Mutating a nanobody against a QdtA cupin protein

The target was a sugar 3,4-ketoisomerase QdtA cupin domain-containing protein from Alphaproteobacteria.

Target sequence: MKKIRKFKLKSYSRFSGKLMPINFDKKFPIKVKRIFFINGKKSKIRGEHAHKKCSQLFIPIHGKMALTIETLNNKKSIILSRSSKTTILVPPKYWCSIKFLEKNSILMVACNKYYDAYDYLESFEEYKEYLRKK

Starting nanobody, numbered sequentially along the chain: QVQLQESGGGLVQAGGSLRLSCAASGSITSNVLRTWYRQAPGKQREWVATMGKGEPNTYASSVEGRFTLSRDNAKNTVYLQMNSLKPEDTAVYYCNLLQDYTHYWGQGTQVTVSS

Modelled complex:
């Protein structure tokens, strides 16, 4: 399985506000096919699935959230916040969930595949079976 | 808004059969409704089956060989054919839709298998 990777995004502050550019150039860690935004409610959980082939880059836009990543042998939670500017690349075959920790939190997800319902492993039991049948 | 409606539950003797259906309505993407769960009283919800595309359907080991998934794509409806039912299959059966980065649940349909 490919490893989870961390990336920092640059942000530029001026008196009028902040700019965080995201350039989808050759140095960007995935070839982006799709992005989406999640406006989360505090204490609520979203995601709870894995992908067979899709990589996801999790980019905190506002507020704070916990990304929990699980495999057969390992479970890890990473705090993402707008102020940290840290993004997390999750390759395929990791079970992910997101808990929103602050009101009005916004998470952007960049994917290297178009939407495909059949790329989803929708239950943890199905996901474990998928990993074991190599 | 997404709404899921399960139907087809009932009382059946051990060894019998039932066919459950689940229909999705509202703001849904086609072909995303494909997973069943069940929950017996006092127990945790357990995964039952998920329909594949271009690959085999997947089933929990406790139901494999006895339960069969099918789908009517035009109606956004998934079916669970349950054969050779056992008392331990008694549960409320739920379909689940994973869409919009979240799980949606129906109200469930009761299946009771008597000896």
């Amino acid at each position: 399985m490919k490893k989870i990777r961390k990336f920092k995004l640059k942000s530029y502050s001026r008196f009028s506000g902040k700019l965080m550019p995201i350039n989808f150039d050759k140095k960007f860690p995935i070839k982006v096919k799709r992005i989406f935004f999640i406006n989360g409610k505090k204490s609520k959980i979203r995601g709870e699935h894995a992908h067979k082939k899709c990589s996801q880059l999790f980019i905190p836009i506002h507020g704070k959230m916990a990304l929990t990543i699980e495999t057969l042998n390992n479970k890890k939670s990473i705090i993402l916040s707008r102020s940290s500017k840290t993004t997390i690349l999750v390759p395929p075959k990791y079970w992910c969930s997101i808990k929103f920790l602050e009101k009005n939190s916004i998470l952007m997800v960049a994917c290297n595949k178009y939407y495909d319902a059949y790329d989803y492993l929708e239950s943890f039991e199905e996901y474990k079976e998928y990993l074991r049948k190599k | 808004q997404v709404q899921l409606q399960e139907s087809g539950g009932g009382l059946v003797q051990a060894g019998g059969s039932l066919r459950l259906s689940c229909a999705a309505s509202g703001s849904i993407t086609s072909n995303v409704l494909r997973t069943w769960y069940r929950q017996a009283p006092g127990k945790q919800r357990e995964w039952v089956a998920t329909m594949g595309k271009g690959e085999p359907n997947t089933y929990a080991s406790s139901v494999e060989g006895r339960f069969t998934l099918s789908r009517d794509n035009a109606k956004n409806t998934v079916y669970l054919q349950m054969n050779s039912l056992k008392p331990e299959d008694t549960a409320v059966y739920y379909c689940n839709l994973l869409q919009d980065y979240t799980h949606y649940w129906g109200q469930g349909t009761q299946v009771t298998v008597s000896s």

All the structures and binding effects described here were predicted by computation, and none was measured.

The first trial, T50N, made for a worse predicted binder than the starting design, which served as the baseline. The binder's T50, in CDR2, had rested against E126 on a target helix. Asparagine kept that contact, and its amide added hydrogen bonds to the target's S123 and E126. Elsewhere, the binder's K53 gained a salt bridge to the target's E122, while the binder's R34 lost its hydrogen bond to the backbone of the target's Y120. That loss may have mattered, but the contacts alone did not explain the result. T50 was kept.

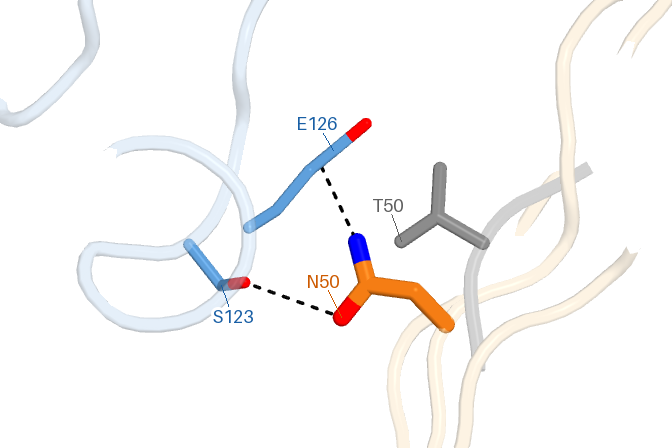
T50N beside the target's S123 and E126, with the old side chain in gray, the new one in orange and target residues in blue. Throughout, dashed lines are the polar contacts of just the one model drawn; the description keeps to bonds found in a majority of the models.

In the second trial, Y101D, the predicted change in binding was a decrease. The binder's Y101, in CDR3, had lain against the target's F36, I38, R46, G47 and H49, with a backbone-to-backbone hydrogen bond to G47 and a hydrogen bond to Q56. Aspartate only grazed R46, G47 and H49, and the binder's neighboring D100 lost its backbone hydrogen bond to the target's R46. A short, charged side chain was probably a poor substitute for an aromatic ring in these partly hydrophobic surroundings. The baseline was unchanged.

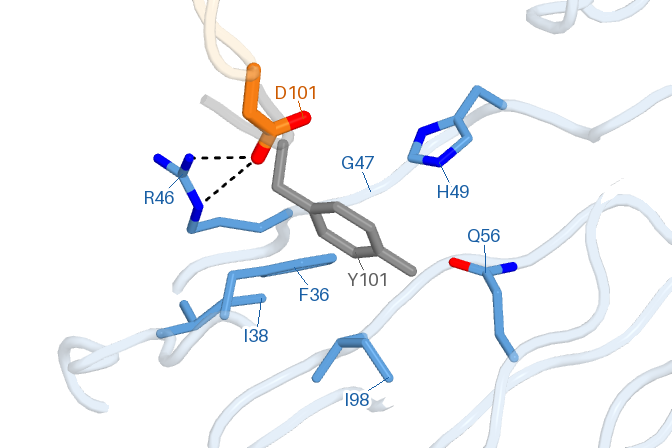
Y101D with the target's F36, I38, R46, G47, H49, Q56 and I98.

The third trial, S30D, was computed to be favorable. The binder's S30, in CDR1, had made no consistent contact with the target, and aspartate just brushed the target's Y118. So light a touch did not account for the gain, although the added charge or an effect on loop shape may have contributed. S30D was carried forward, and in models of this new baseline CDR3 sat differently: the binder's D100 and Y101 now engaged the target's Y115 instead of the patch around R46 and G47.

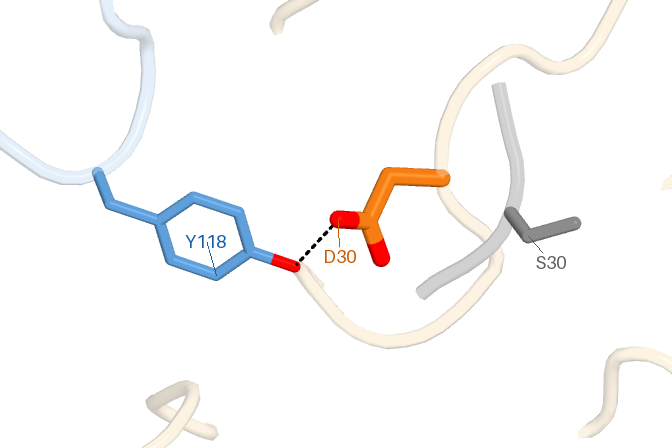
S30D and the target's Y118, with the old binder laid onto the new pose.

Against the target, Y101G made for a worse predicted binder in the fourth trial. In the baseline, the binder's Y101 hydrogen-bonded to the target's R34, lay against the target's Y115 and also bonded to Y115 through its backbone. Glycine retained only the backbone bond. This separated the main chain's role from the side chain's, and suggested that the tyrosine side chain contributed in its own right, though glycine may also have loosened the loop. Y101 stayed.

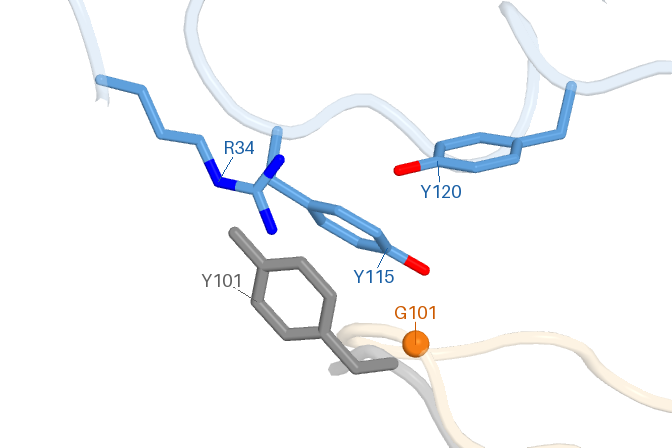
Y101G with the target's R34, Y115 and Y120.

Predicted binding also decreased with Y101W, the fifth trial. Tryptophan gave up tyrosine's contacts with the target's R34 and Y115 and settled among its F36, I38, R46, G47, H49, F58 and I98, making a backbone-to-backbone hydrogen bond with G47. The binder's T102 gained a hydrogen bond to the target's R46. The larger ring thus found a broad, partly hydrophobic site much like the one tyrosine had occupied at the start. Touching more of the target evidently did not make up for leaving R34 and Y115, and the mutation was dropped.

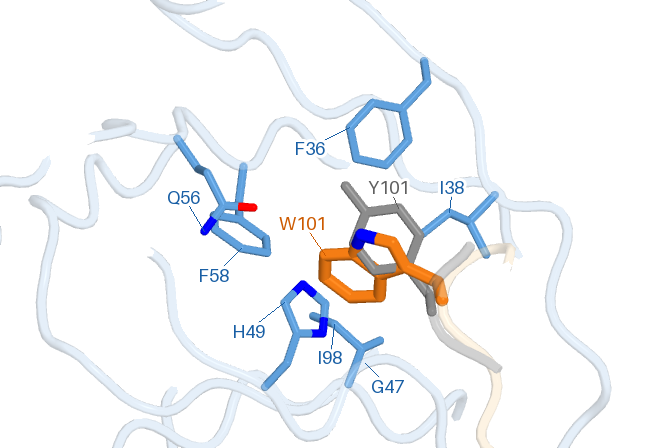
Y101W and the target's F36, I38, G47, H49, Q56, F58 and I98, with the old binder laid onto the new pose.

The sixth trial, D30L, was predicted to be strongly unfavorable. The binder's D30 had only skimmed the target's Y118, whereas leucine leaned against the target's Y115. Leucine against an aromatic ring is ordinarily a reasonable pairing, so the new contact did not explain the large loss. Taken with the earlier move from serine to aspartate, the result suggested that this CDR1 position benefited more from a small, negatively charged residue than from hydrophobic contact. D30 was retained.

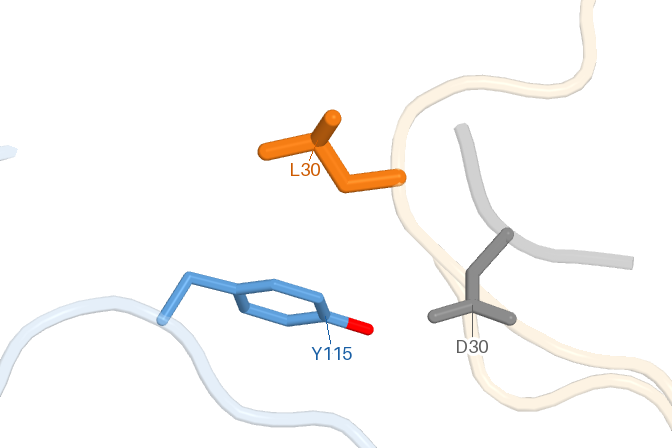
D30L and the target's Y115, with the old binder laid onto the new pose.

In the seventh trial, K53R left the design an essentially unchanged binder in the predictions. The binder's K53, in CDR2, had lain along the target's Y118. Arginine kept that contact, reached the target's A117 and made a backbone hydrogen bond to the target's K52, while the binder's Y101 picked up a contact with the target's I98. Lysine and arginine both have long, flexible stems that can lie across an aromatic ring, which may be why they were interchangeable here. The baseline kept K53.

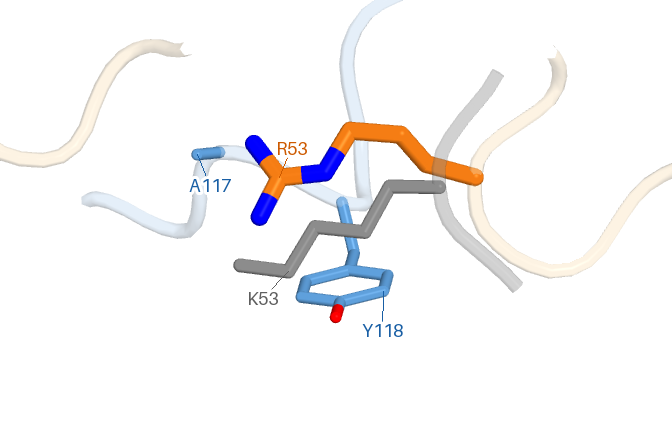
K53R and the target's A117 and Y118, with the old binder laid onto the new pose.

For K53W, the eighth trial, the computed change in binding was a large decrease. Where lysine had rested on the target's Y118, the tryptophan variant could not be placed on the target with any confidence, so there were no reliable new contacts to interpret. Since arginine had been tolerated, the position plausibly needed flexibility, positive charge or both, and a rigid, neutral ring supplied neither. The mutation was discarded.

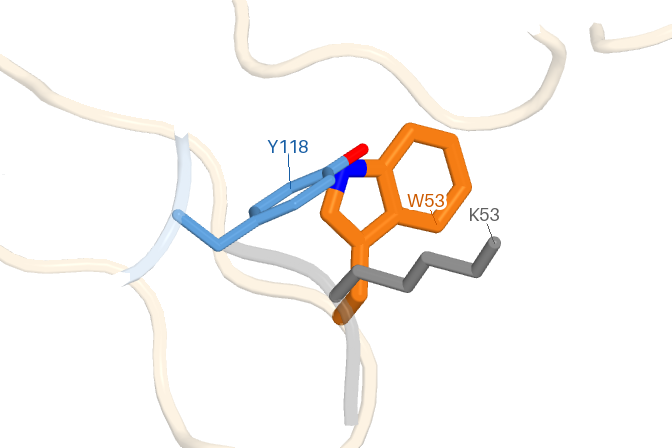
K53W and the target's Y118, with the variant laid onto the earlier design's pose.

The ninth trial, D100W, was modelled as unfavorable. The binder's D100, in CDR3, had made a backbone hydrogen bond to the target's Y115. With tryptophan, the backbone bonded to the target's R46 instead, and the large ring gained no packing of its own. A side chain can matter even when only its backbone touches the target, and here the added bulk may have drawn the loop away from Y115. D100 remained.

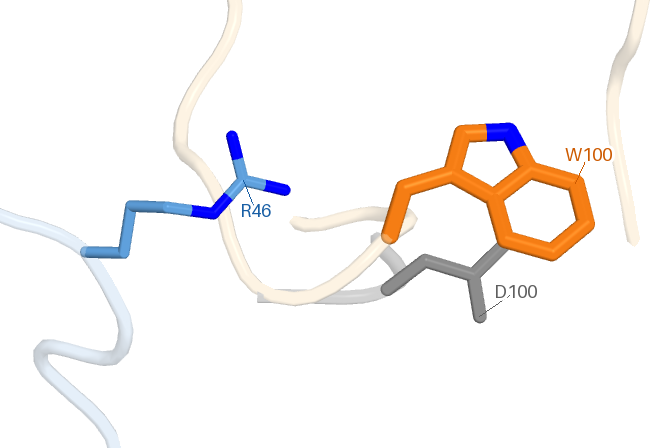
D100W and the target's R46, with the old binder laid onto the new pose.

D100V, the tenth trial, made for a far worse predicted binder. The backbone hydrogen bond to the target's Y115 disappeared, and valine found no lasting contact in its place. Valine branches close to the main chain and restricts the shapes it can adopt, so it may have disfavored the CDR3 conformation needed for that bond. The baseline stood.

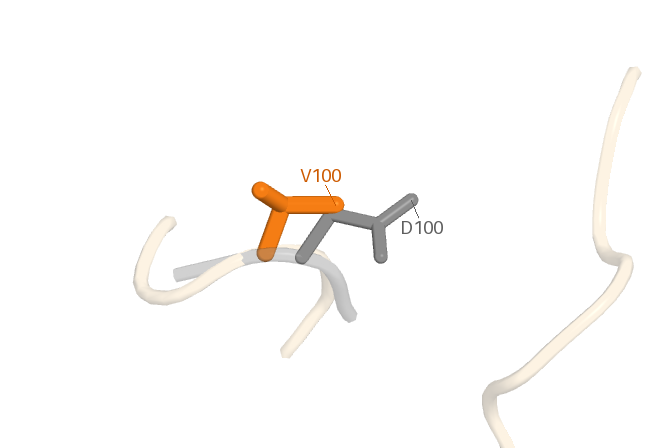
D100V, with the old binder laid onto the new pose and no target residue near enough to be drawn.

Expected binding fell sharply with T50I in the eleventh trial. In the baseline of that time, the binder's T50 both touched the target's E126 and hydrogen-bonded to it. Isoleucine kept the touch but, lacking a hydroxyl, lost the bond. Placing a hydrocarbon beside a carboxylate while removing its polar partner was a likely cause of the large penalty. Hydrogen bonding could not be the whole requirement, however, because asparagine had provided it and still fallen short. T50 was kept.

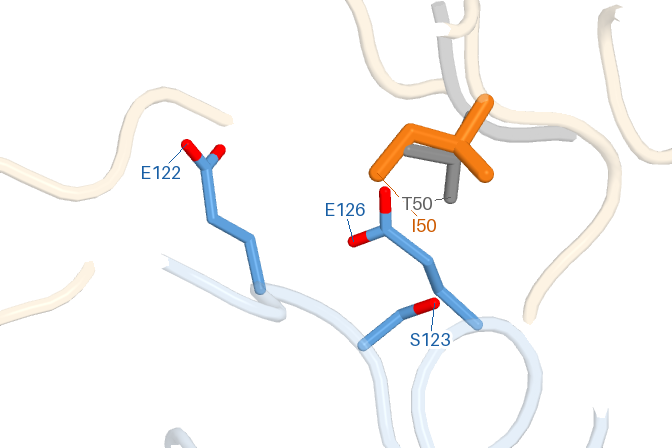
T50I and the target's E122, S123 and E126, with the old binder laid onto the new pose.

In the twelfth trial, D100G had essentially no predicted effect. Glycine preserved the backbone hydrogen bond to the target's Y115, just as aspartate had. The carboxylate therefore seemed dispensable. Across this position, the residues that kept the Y115 bond fared alike, while tryptophan and valine, which lost it, fared worse. With nothing gained, the baseline retained D100.

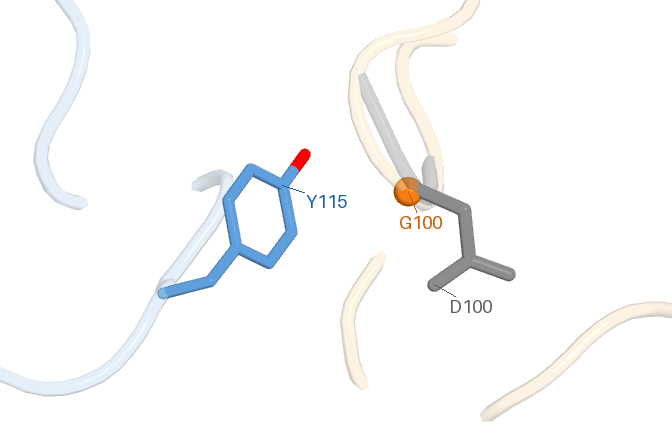
D100G with the target's Y115.

Against the target, H103S made for a better predicted binder in the thirteenth trial. The binder's H103, in CDR3, had been hydrogen-bonded to E122 in a target loop, and serine made only glancing contact with that residue. The lost bond offered no explanation for an improvement. One possibility was that the histidine ring crowded the interface and a smaller side chain let its neighbors sit better. H103S joined S30D in the baseline.

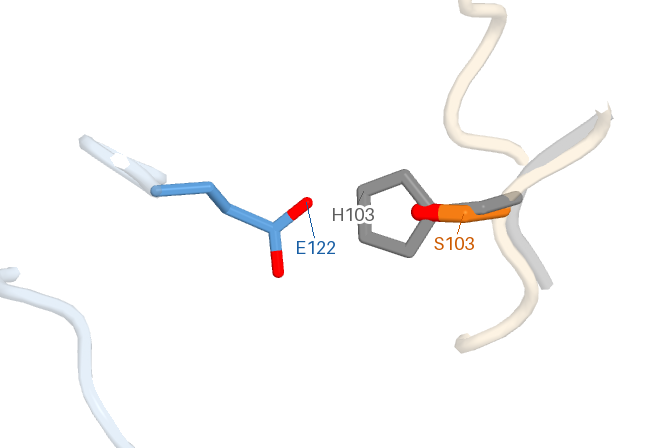
H103S with the target's E122.

The fourteenth trial, T50H, gave a decrease in computed binding. Histidine kept threonine's hydrogen bond to the target's E126 and also pressed against that residue. The binder's N31 gained contact with the target's Y115, and the binder's framework residue E64 moved away from the similarly charged E129 of the target. None of this looked harmful, so the contacts left the loss unexplained. With asparagine, isoleucine and histidine all behind threonine, the site appeared to prefer a side chain that was both compact and polar. T50 stayed.

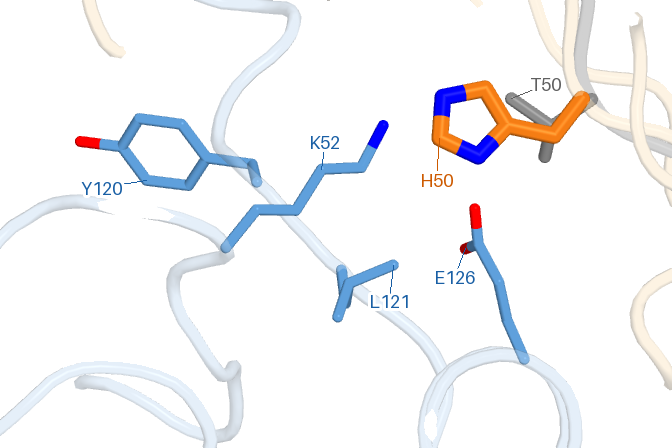
T50H with the target's K52, Y120, L121 and E126.

Y101I, the fifteenth trial, was predicted to be unfavorable. Isoleucine retained both the backbone hydrogen bond and the packing with the target's Y115, but lost tyrosine's hydrogen bond to the target's R34. The binder's N31 again gained contact with Y115 and its E64 again left the target's E129, while its L98 lost contact with the target's A117. Hydrophobic contact with Y115 was apparently not enough. Tyrosine's combination of a flat ring and a hydroxyl probably suited the site, and Y101 was kept.

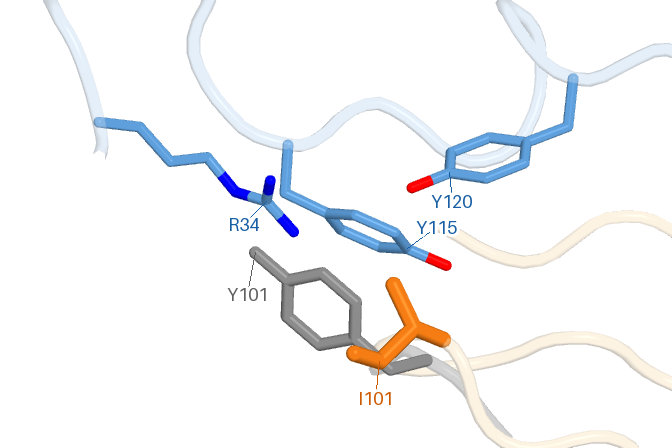
Y101I with the target's R34, Y115 and Y120.

In the sixteenth trial, S103D made for a better predicted binder. The binder's S103 had hardly met the target's E122, and aspartate placed a negative charge near that glutamate. Such a pair would normally repel, so the local contact did not explain the gain. The target is rich in lysine, and longer-range attraction may have helped, but this remained a guess. S103D was carried forward.

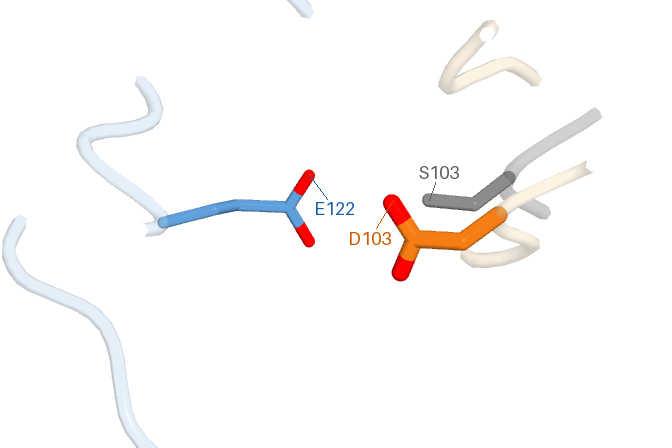
S103D with the target's E122.

The best design overall was therefore S30D+H103D, the second mutation reached by way of serine. It was predicted to bind far better than the starting nanobody, and its interface was modelled with confidence.

Final sequence: QVQLQESGGGLVQAGGSLRLSCAASGSITDNVLRTWYRQAPGKQREWVATMGKGEPNTYASSVEGRFTLSRDNAKNTVYLQMNSLKPEDTAVYYCNLLQDYTDYWGQGTQVTVSS

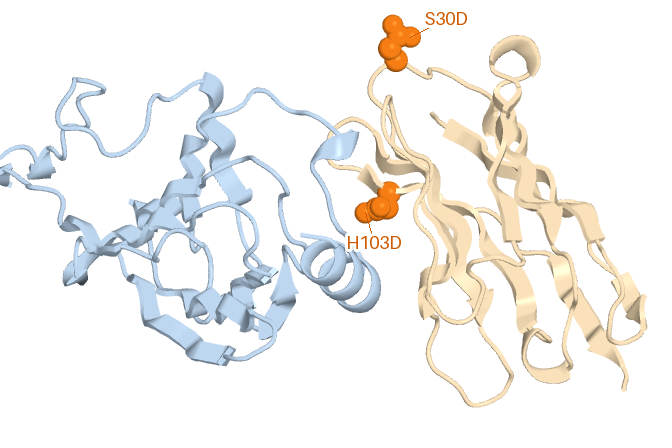
The whole final complex, with the target in pale blue, the binder in pale orange and the side chains that differ from the start as orange spheres.

The predictions favored a binder that engaged the target from Y115 to E129. At the target's Y115, they favored tyrosine at binder position 101, which also reached the target's R34, and a residue at 100, aspartate or glycine, that preserved the backbone hydrogen bond. At the target's Y118, they favored a long, flexible, positive side chain at 53, and at the target's E126, the compact, polar threonine at 50. Aspartate did best at both 30 and 103, for reasons the contacts did not reveal.

Other binder residues supported the final modelled interface but were never varied. N31, V32 and L33 met the target's Y115, A117 and Y118, L98 lay against its A117, Y120 and E122, and W47 covered its S123, E125, E126 and E129. The binder's E55 and E64 formed salt bridges with the target's K52 and K133, respectively.

The predictions argued most strongly against leucine at binder position 30, isoleucine at 50, tryptophan at 53 and valine at 100, and also against tryptophan at 100 and every replacement tried for T50 or Y101. Added hydrophobic bulk never improved predicted binding, even when it brought new contacts.